# Reading a nanobody interface with a CheW-like protein

The target is a bacterial CheW-like domain-containing protein, possibly a single domain of it: MVEETDTPEGNRETPEEEYATPDLRACTFSVGERVYSVDMEYLRGVAELTEVVPLPLSPAYVEGIAPLRGSAVPVVNLAVLKETPEEKAPERWLIVLEVEREFLGIAVNEMPDLSEDYKGEFIDVPEFFETYRVR

The starting nanobody is: EVQLVESGGGLVQPGGSLTLSCAASGFSIMFMDLAWYRQAPGKKRELVAGIEMDYRTNYMDSVKGRFTISRDNAKNSVYLQMNSLRAEDTAVYYCAATEGLPDGREYWGQGTLVTVSS

Computed backbone of the complex, before any changes:
């Protein structure tokens, strides 16, 4: 546990000052030439995208399902969804979002970043889930 | 080449302090959960402390209040500050990095020895 601690020497900071906890708020990523951000609150994780099992009869923006322990994560191609097509890179990343124990993944060509500020177009994750969840 | 390299181990007296460092190369720790494990001779490897990508921490009961785990994503490094060391803390300490998702990648360092002895 990293806790804020005051030193007994008044306004002197603790040794943990060198490792201060940043106030990360957003996961920021690019799709095509556009930048998007989501609240970190909904970020479950980011991993290299290794396997996507195609899902028949799904919308064009659903690439398929990525396996997770105890769950299957639908993989969304945001370029298709936003009608700004982008060719898939040979090595890709999956941004895994979670809302109320449901998962949804956004596939991206470049590793995303964590930041203190929101950048680009903000995606409201609960609204995004409600609109695009796979049933 | 993907590596985790621990440093900072050594011989220290009971009640002393030591800082372990672990530098990652060949991958970013930003989206990974990081941990320190230890293994004493003849014992199973045990989790000492963990720190998640959102900076939440956890500690084994016997080190709470004495050990502090921290991460510096900009330096691609994780640290373990060990205070009030005891003989039972003697072990090889290992740094580990894992993706927070199932089937995620897992990387381990080669270990650094900490000996607490008079």

The site spans target strands carrying Arg44 to Val46, Leu68, Val96 and Leu114, along with loops around Pro22, Arg69 and Met111. The nanobody's CDR1 loop lies against the target's Met111 to Leu114, CDR2 reaches its Pro22 and Leu43, and CDR3 covers its Arg44 to Glu48. Both chains are numbered sequentially, without an antibody numbering scheme.

All structures here are models, and every binding outcome is a prediction drawn from them rather than a measurement. Each step makes one or more swaps in the template, the best design so far.

## CDR3 and CDR1 along the target strands

Problem 1. Gly100 in CDR3 has no steady contact with the target. What does Gly100Arg do?

Solution. The modelled interaction gets stronger, and this variant becomes the template. Arg100 makes a hydrogen bond through its backbone to target Arg44, while binder Phe31 loses contact with target Asp113. Since the new bond uses the main chain, the gain may come from replacing a flexible glycine more than from adding a charge.

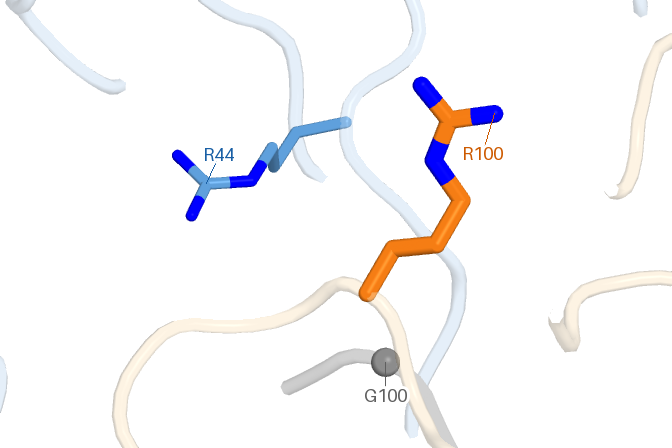
Gly100Arg beside target Arg44, with the old side chain in gray, the new one in orange and the target in blue. Only one of the repeated predictions is pictured each time, with dashes for its possible hydrogen bonds; the text follows the consensus of the predictions, so the two can differ.

Problem 2. Phe31 in CDR1 nestles among target Leu43, Val46, Met111, Pro112 and Leu114. How does Phe31Leu fare?

Solution. It is predicted to bind far more weakly, and the template stays. The nanobody can no longer be placed reliably. Leucine is also hydrophobic, but probably cannot cover this patch as a broad, flat ring does.

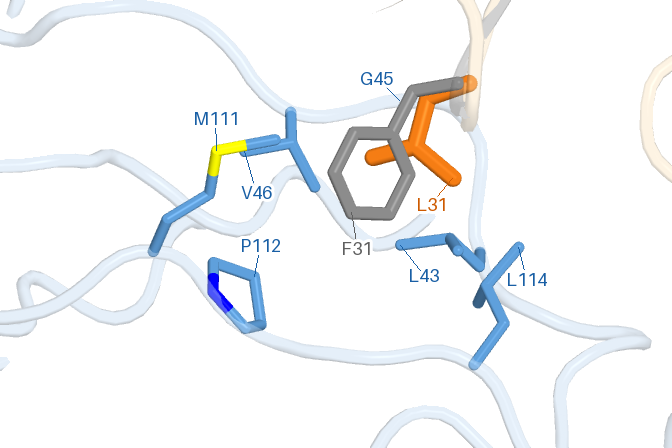
Phe31Leu laid onto the earlier pose, with target Leu43, Gly45, Val46, Met111, Pro112 and Leu114.

Problem 3. Ser28 in CDR1 rests against target Met111. What follows from Ser28Gly?

Solution. The swap is predicted to be neutral and is not kept. Gly28 has no lasting contact, and binder Pro102 loses its touch on target Arg44. Both contacts appear to contribute little.

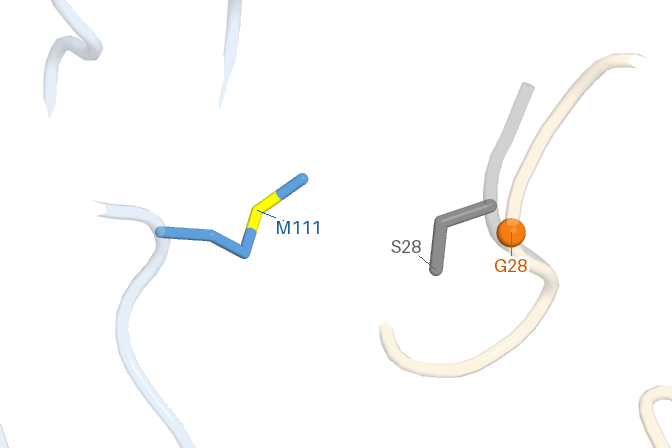
Ser28Gly beside target Met111.

Problem 4. Glu99 in CDR3 has no steady target partner in the template. What is the effect of Glu99Tyr?

Solution. The modelled interaction gets weaker, so Glu99 stays. Tyr99 only grazes target Val46, and binder Pro102 comes away from target Arg44 and Phe103. The bulky ring may disturb the loop while gaining little packing of its own.

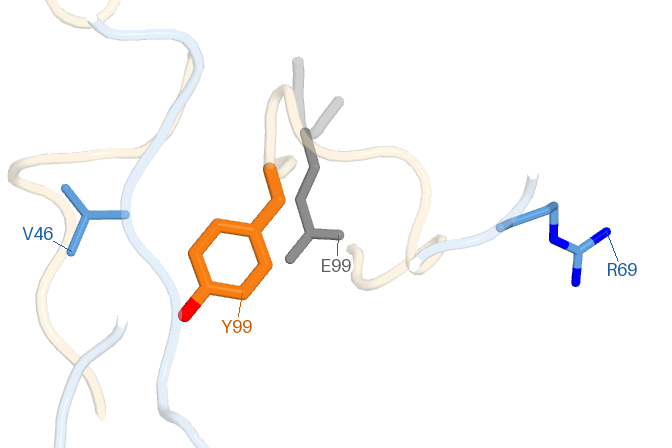
Glu99Tyr with target Val46 and Arg69.

Problem 5. Binder Ser28 touches target Met111, and binder Phe31 covers the hydrophobic patch around it. What happens with Ser28Thr + Phe31Ile?

Solution. The pair is predicted to be strongly deleterious and is dropped. Thr28 still meets target Met111, while Ile31 touches target Val46, Trp93 and Met111 but misses Leu43, Pro112 and Leu114. The nanobody shifts, bringing its Met30 onto target Met111 and its Met53 off target Met40. Losing the ring is a plausible cause, given step 2, though neither swap is tested alone.

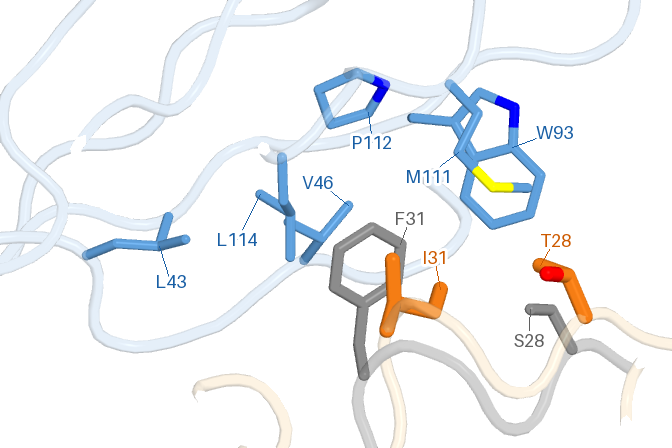
Ser28Thr + Phe31Ile with target Leu43, Val46, Trp93, Met111, Pro112 and Leu114.

## The tip of CDR3

Problem 6. Pro102 in CDR3 lies against target Arg44 and Phe103. How does Pro102Glu compare?

Solution. Predicted binding is about the same, and the template keeps proline. Glu102 leans on target Arg69 instead, without a salt bridge. One modest contact seems to stand in for the others.

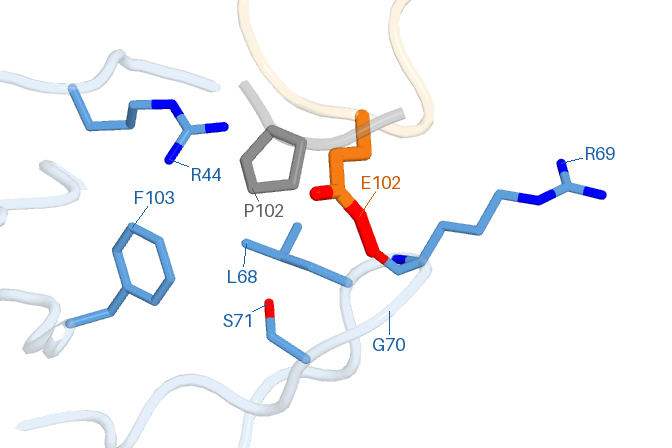
Pro102Glu with target Arg44, Leu68, Arg69, Gly70, Ser71 and Phe103.

Problem 7. Leu101 in CDR3 sits on target Arg44, Gly45, Ala47 and Val96. What does Leu101Tyr do?

Solution. The variant is predicted to bind more weakly and is set aside. Tyr101 keeps target Ala47 and reaches Leu68, but leaves Arg44, Gly45 and Val96. Binder Pro102 also loses target Arg44. Tyrosine is probably too long and rigid to settle where leucine fits.

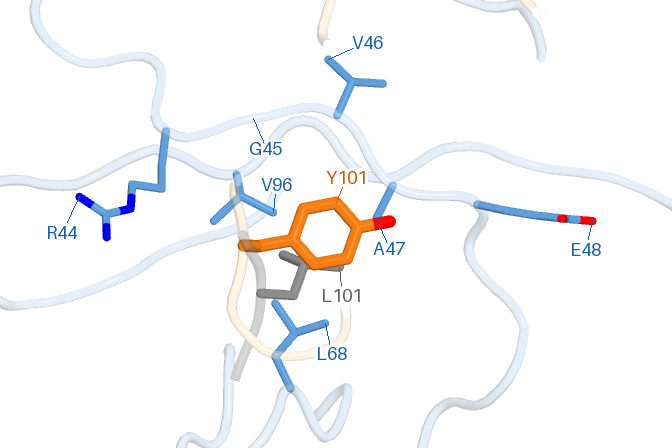
Leu101Tyr with target Arg44 to Glu48, Leu68 and Val96.

Problem 8. Binder Ser28 meets target Met111, and binder Pro102 meets target Arg44 and Phe103. What comes of Ser28Gly + Pro102Ser?

Solution. The modelled interaction gets weaker, and neither swap is kept. In a shifted pose, Gly28 has no steady partner and Ser102 just brushes target Arg69. Ser28Gly alone is neutral, which points to Ser102 or to the combination. The contacts do not settle which.

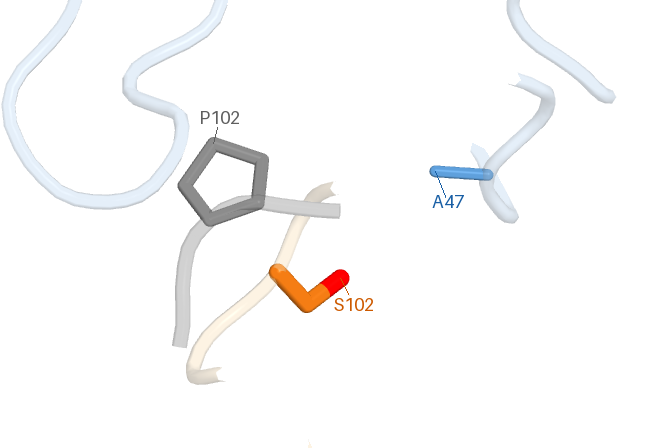
Pro102Ser with target Ala47, the old binder laid onto the new pose.

## The hydrophobic patches and their rim

Problem 9. Binder Phe31 spans the target surface from Leu43 and Val46 across to Leu114. What is expected of Phe31Val?

Solution. Predicted binding is much weaker, so Phe31 remains. No dependable bound arrangement emerges. Valine is smaller still than leucine, and the result supports the idea that this patch needs size and shape as well as hydrophobicity.

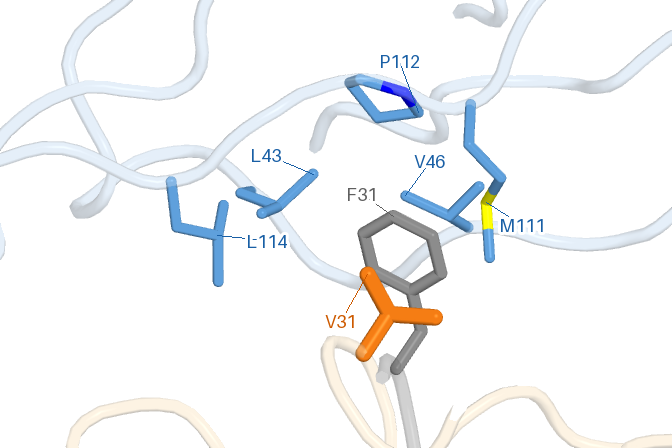
Phe31Val with target Leu43, Val46, Met111, Pro112 and Leu114.

Problem 10. Binder Pro102 contacts target Arg44 and Phe103. How does Pro102Asp fare?

Solution. It is predicted to be neutral, leaving the template unchanged. Like glutamate, Asp102 rests on target Arg69, and binder Arg100 loses its backbone hydrogen bond to target Arg44. An acidic residue near the target's arginines may offset the losses, or the lost contacts may be worth little.

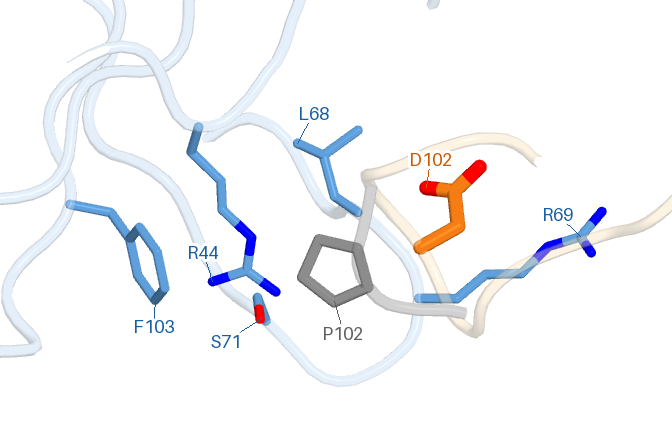
Pro102Asp with target Arg44, Leu68, Arg69, Ser71 and Phe103.

Problem 11. Binder Phe31 fills the patch around target Val46, and Met53 in CDR2 touches target Met40 and Leu43. What does Phe31Thr + Met53Leu do?

Solution. The modelled interaction gets far weaker, and the pair is discarded. The model finds no convincing placement. A small, polar threonine would be a poor substitute for the ring, in line with the other swaps at position 31, but the share due to Met53Leu is unknown.

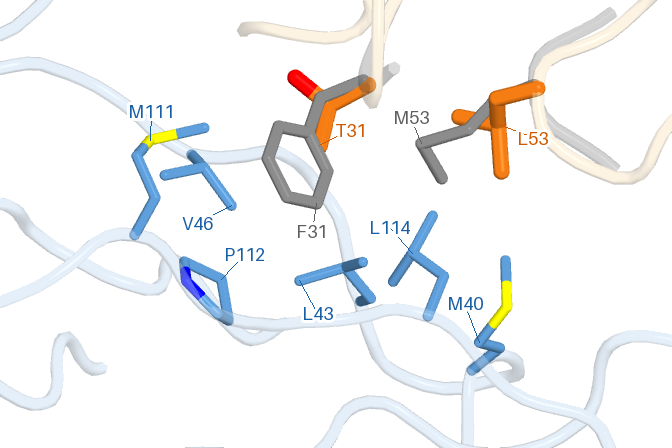
Phe31Thr + Met53Leu with target Met40, Leu43, Val46, Met111, Pro112 and Leu114.

Problem 12. Binder Leu101 lies over target Arg44, Gly45, Ala47 and Val96. What follows from Leu101Asp?

Solution. The swap is predicted to be strongly deleterious, and leucine stays. The bound position is too uncertain to assign contacts. Although target Arg44 is close, aspartate would probably have to shed water against a mostly nonpolar surface, while giving up leucine's packing.

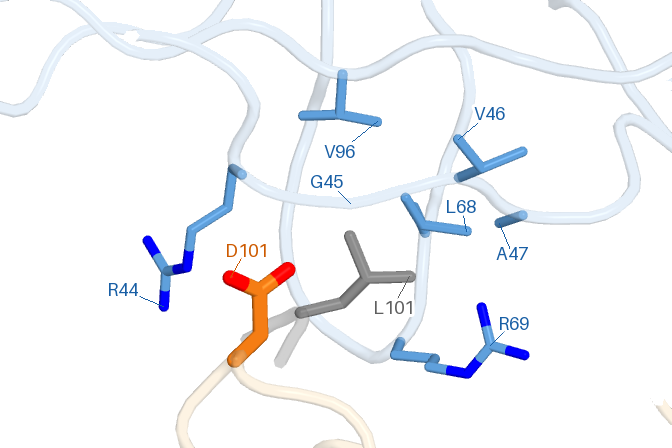
Leu101Asp laid onto the earlier pose, with target Arg44 to Ala47, Leu68, Arg69 and Val96.

## CDR2 and the neighbouring loops

Problem 13. Tyr55 in CDR2 lies along target Thr21, Pro22 and Leu24. What is the effect of Tyr55Gly?

Solution. The variant is predicted to bind more tightly and becomes the template, now carrying Gly100Arg + Tyr55Gly. Gly55 has no steady contact, but its neighbour Asp54 gains a backbone-to-backbone hydrogen bond with target Leu24. Binder Arg100 now also rests on target Arg44, while binder Ser28 and Pro102 leave target Met111 and Arg44, respectively. Removing the ring, or freeing the backbone, may let CDR2 pair more closely with the target loop.

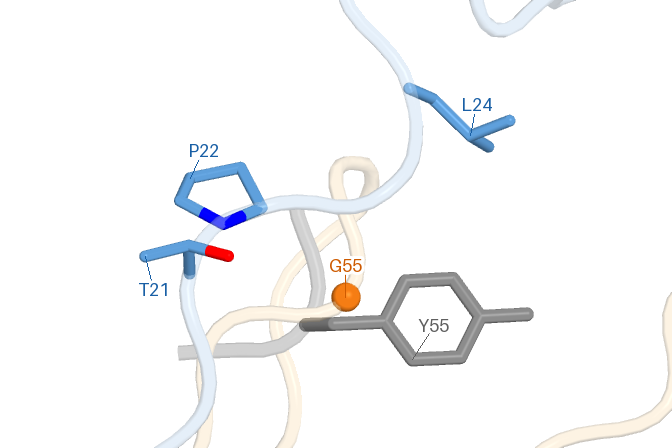
Tyr55Gly with target Thr21, Pro22 and Leu24.

Problem 14. In this template, binder Leu101 touches target Gly45, Ala47 and Val96. How does Leu101Lys compare?

Solution. Predicted binding falls sharply, so the swap is not kept. Lys101 retains those partners, adds target Val46 and forms a main-chain hydrogen bond with target Arg44. However, the pose moves, binder Met30 leaves target Asp113, and binder Arg100 loses its hydrogen bond. Burying a charge probably costs more than the added contacts return.

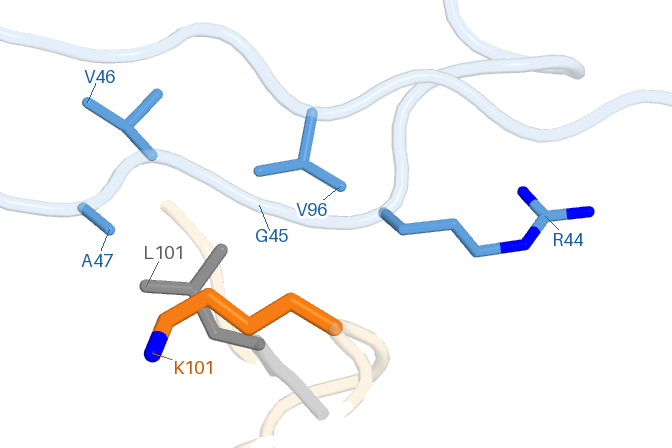
Leu101Lys with target Arg44, Gly45, Val46, Ala47 and Val96.

Problem 15. Binder Arg100 rests on target Arg44 and bonds to it through its own backbone. What does Arg100Thr do?

Solution. The modelled interaction is essentially unchanged, and Arg100 stays. Thr100 keeps the backbone bond and adds a hydrogen bond to the main chain of target Arg44. As the pose adjusts, binder Met53 gains target Leu114 and binder Leu101 regains target Arg44, while contacts from binder Phe31, Asp54 and Pro102 to target Leu43, Met40 and Ser71, respectively, lapse. Arginine's length and charge thus appear dispensable.

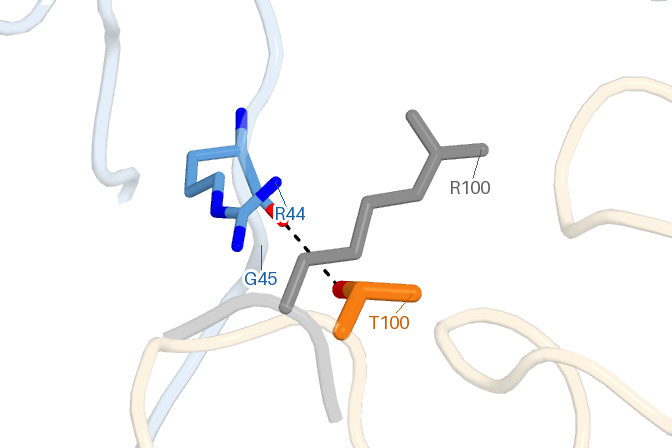
Arg100Thr with target Arg44 and Gly45.

Problem 16. Asp54 in CDR2 touches target Pro22 and Met40 and pairs its backbone with target Asp23 and Leu24. Binder Arg100 engages target Arg44. What happens with Asp54Val + Arg100Trp?

Solution. The pair is predicted to bind far more weakly and is dropped. No trustworthy pose remains. Branched valine may distort the backbone pairing, or tryptophan may crowd the target strand, but their effects cannot be separated.

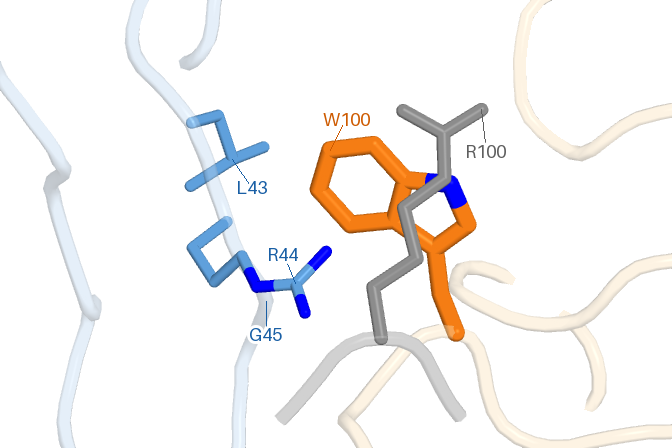
Arg100Trp with target Leu43, Arg44 and Gly45.

Problem 17. Met32 in CDR1 has no steady target contact, while Asp103 in CDR3 lies against target Leu68 and Arg69. What comes of Met32Tyr + Asp103Gly?

Solution. The pair is predicted to be beneficial, and both swaps join the template. Tyr32 has no steady partner either, and Gly103 only skims target Arg69. In the shifted pose, binder Leu101 gains target Arg44, Leu68 and Arg69 but leaves Ala47. Binder Phe31 loses target Leu43, and binder Pro102 loses target Ser71. Glycine may make room for Leu101, or tyrosine may brace the loops from within, so neither can be credited alone.

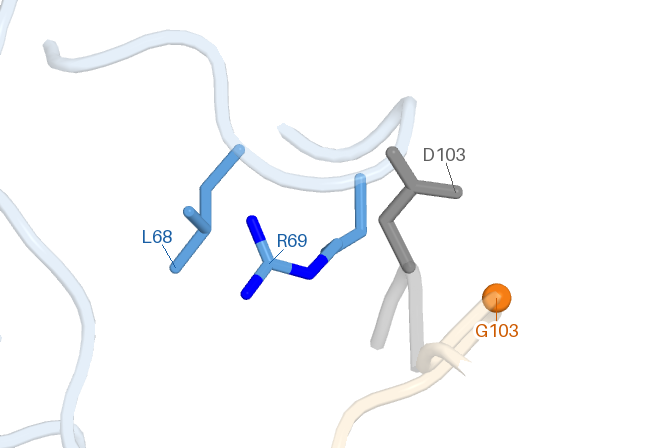
Asp103Gly with target Leu68 and Arg69.

## The whole interface

The best design carries Met32Tyr + Tyr55Gly + Gly100Arg + Asp103Gly. It is predicted to bind far more tightly than the start, with a confidently modelled interface.

Its sequence is: EVQLVESGGGLVQPGGSLTLSCAASGFSIMFYDLAWYRQAPGKKRELVAGIEMDGRTNYMDSVKGRFTISRDNAKNSVYLQMNSLRAEDTAVYYCAATERLPGGREYWGQGTLVTVSS

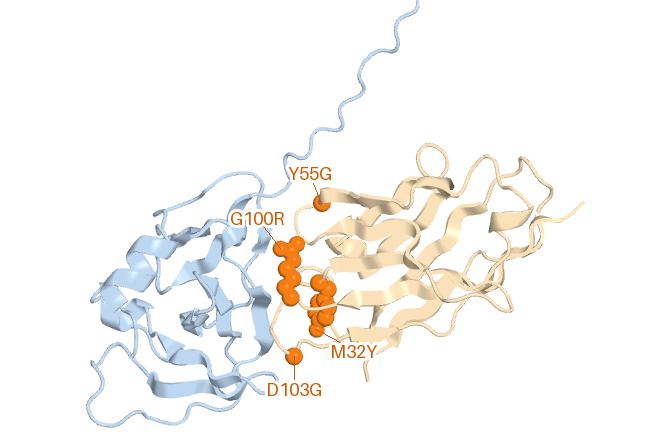
The final complex, with the target in pale blue, the binder in pale orange and side chains that differ from the start as orange spheres.

The predictions favor two hydrophobic anchors on the binder. Position 31 calls for a broad ring, phenylalanine, over target Val46, Met111, Pro112 and Leu114. Position 101 calls for a medium-sized aliphatic side chain, leucine, among target Arg44, Gly45, Leu68, Arg69 and Val96.

Around these anchors, the models favor glycine at binder position 55, with the backbone of Asp54 bonded to target Leu24. They also favor arginine or threonine at 100, and Tyr32 together with Gly103. Binder Glu99, which ends in a salt bridge with target Arg69, is preferred to tyrosine. Glycine at 28 or an acidic residue at 102 is tolerated as a single swap.

The predictions argue against smaller, nonaromatic residues at 31, and against tyrosine or a charge of either sign at 101. They also disfavor the pairs Ser28Gly + Pro102Ser and Asp54Val + Arg100Trp.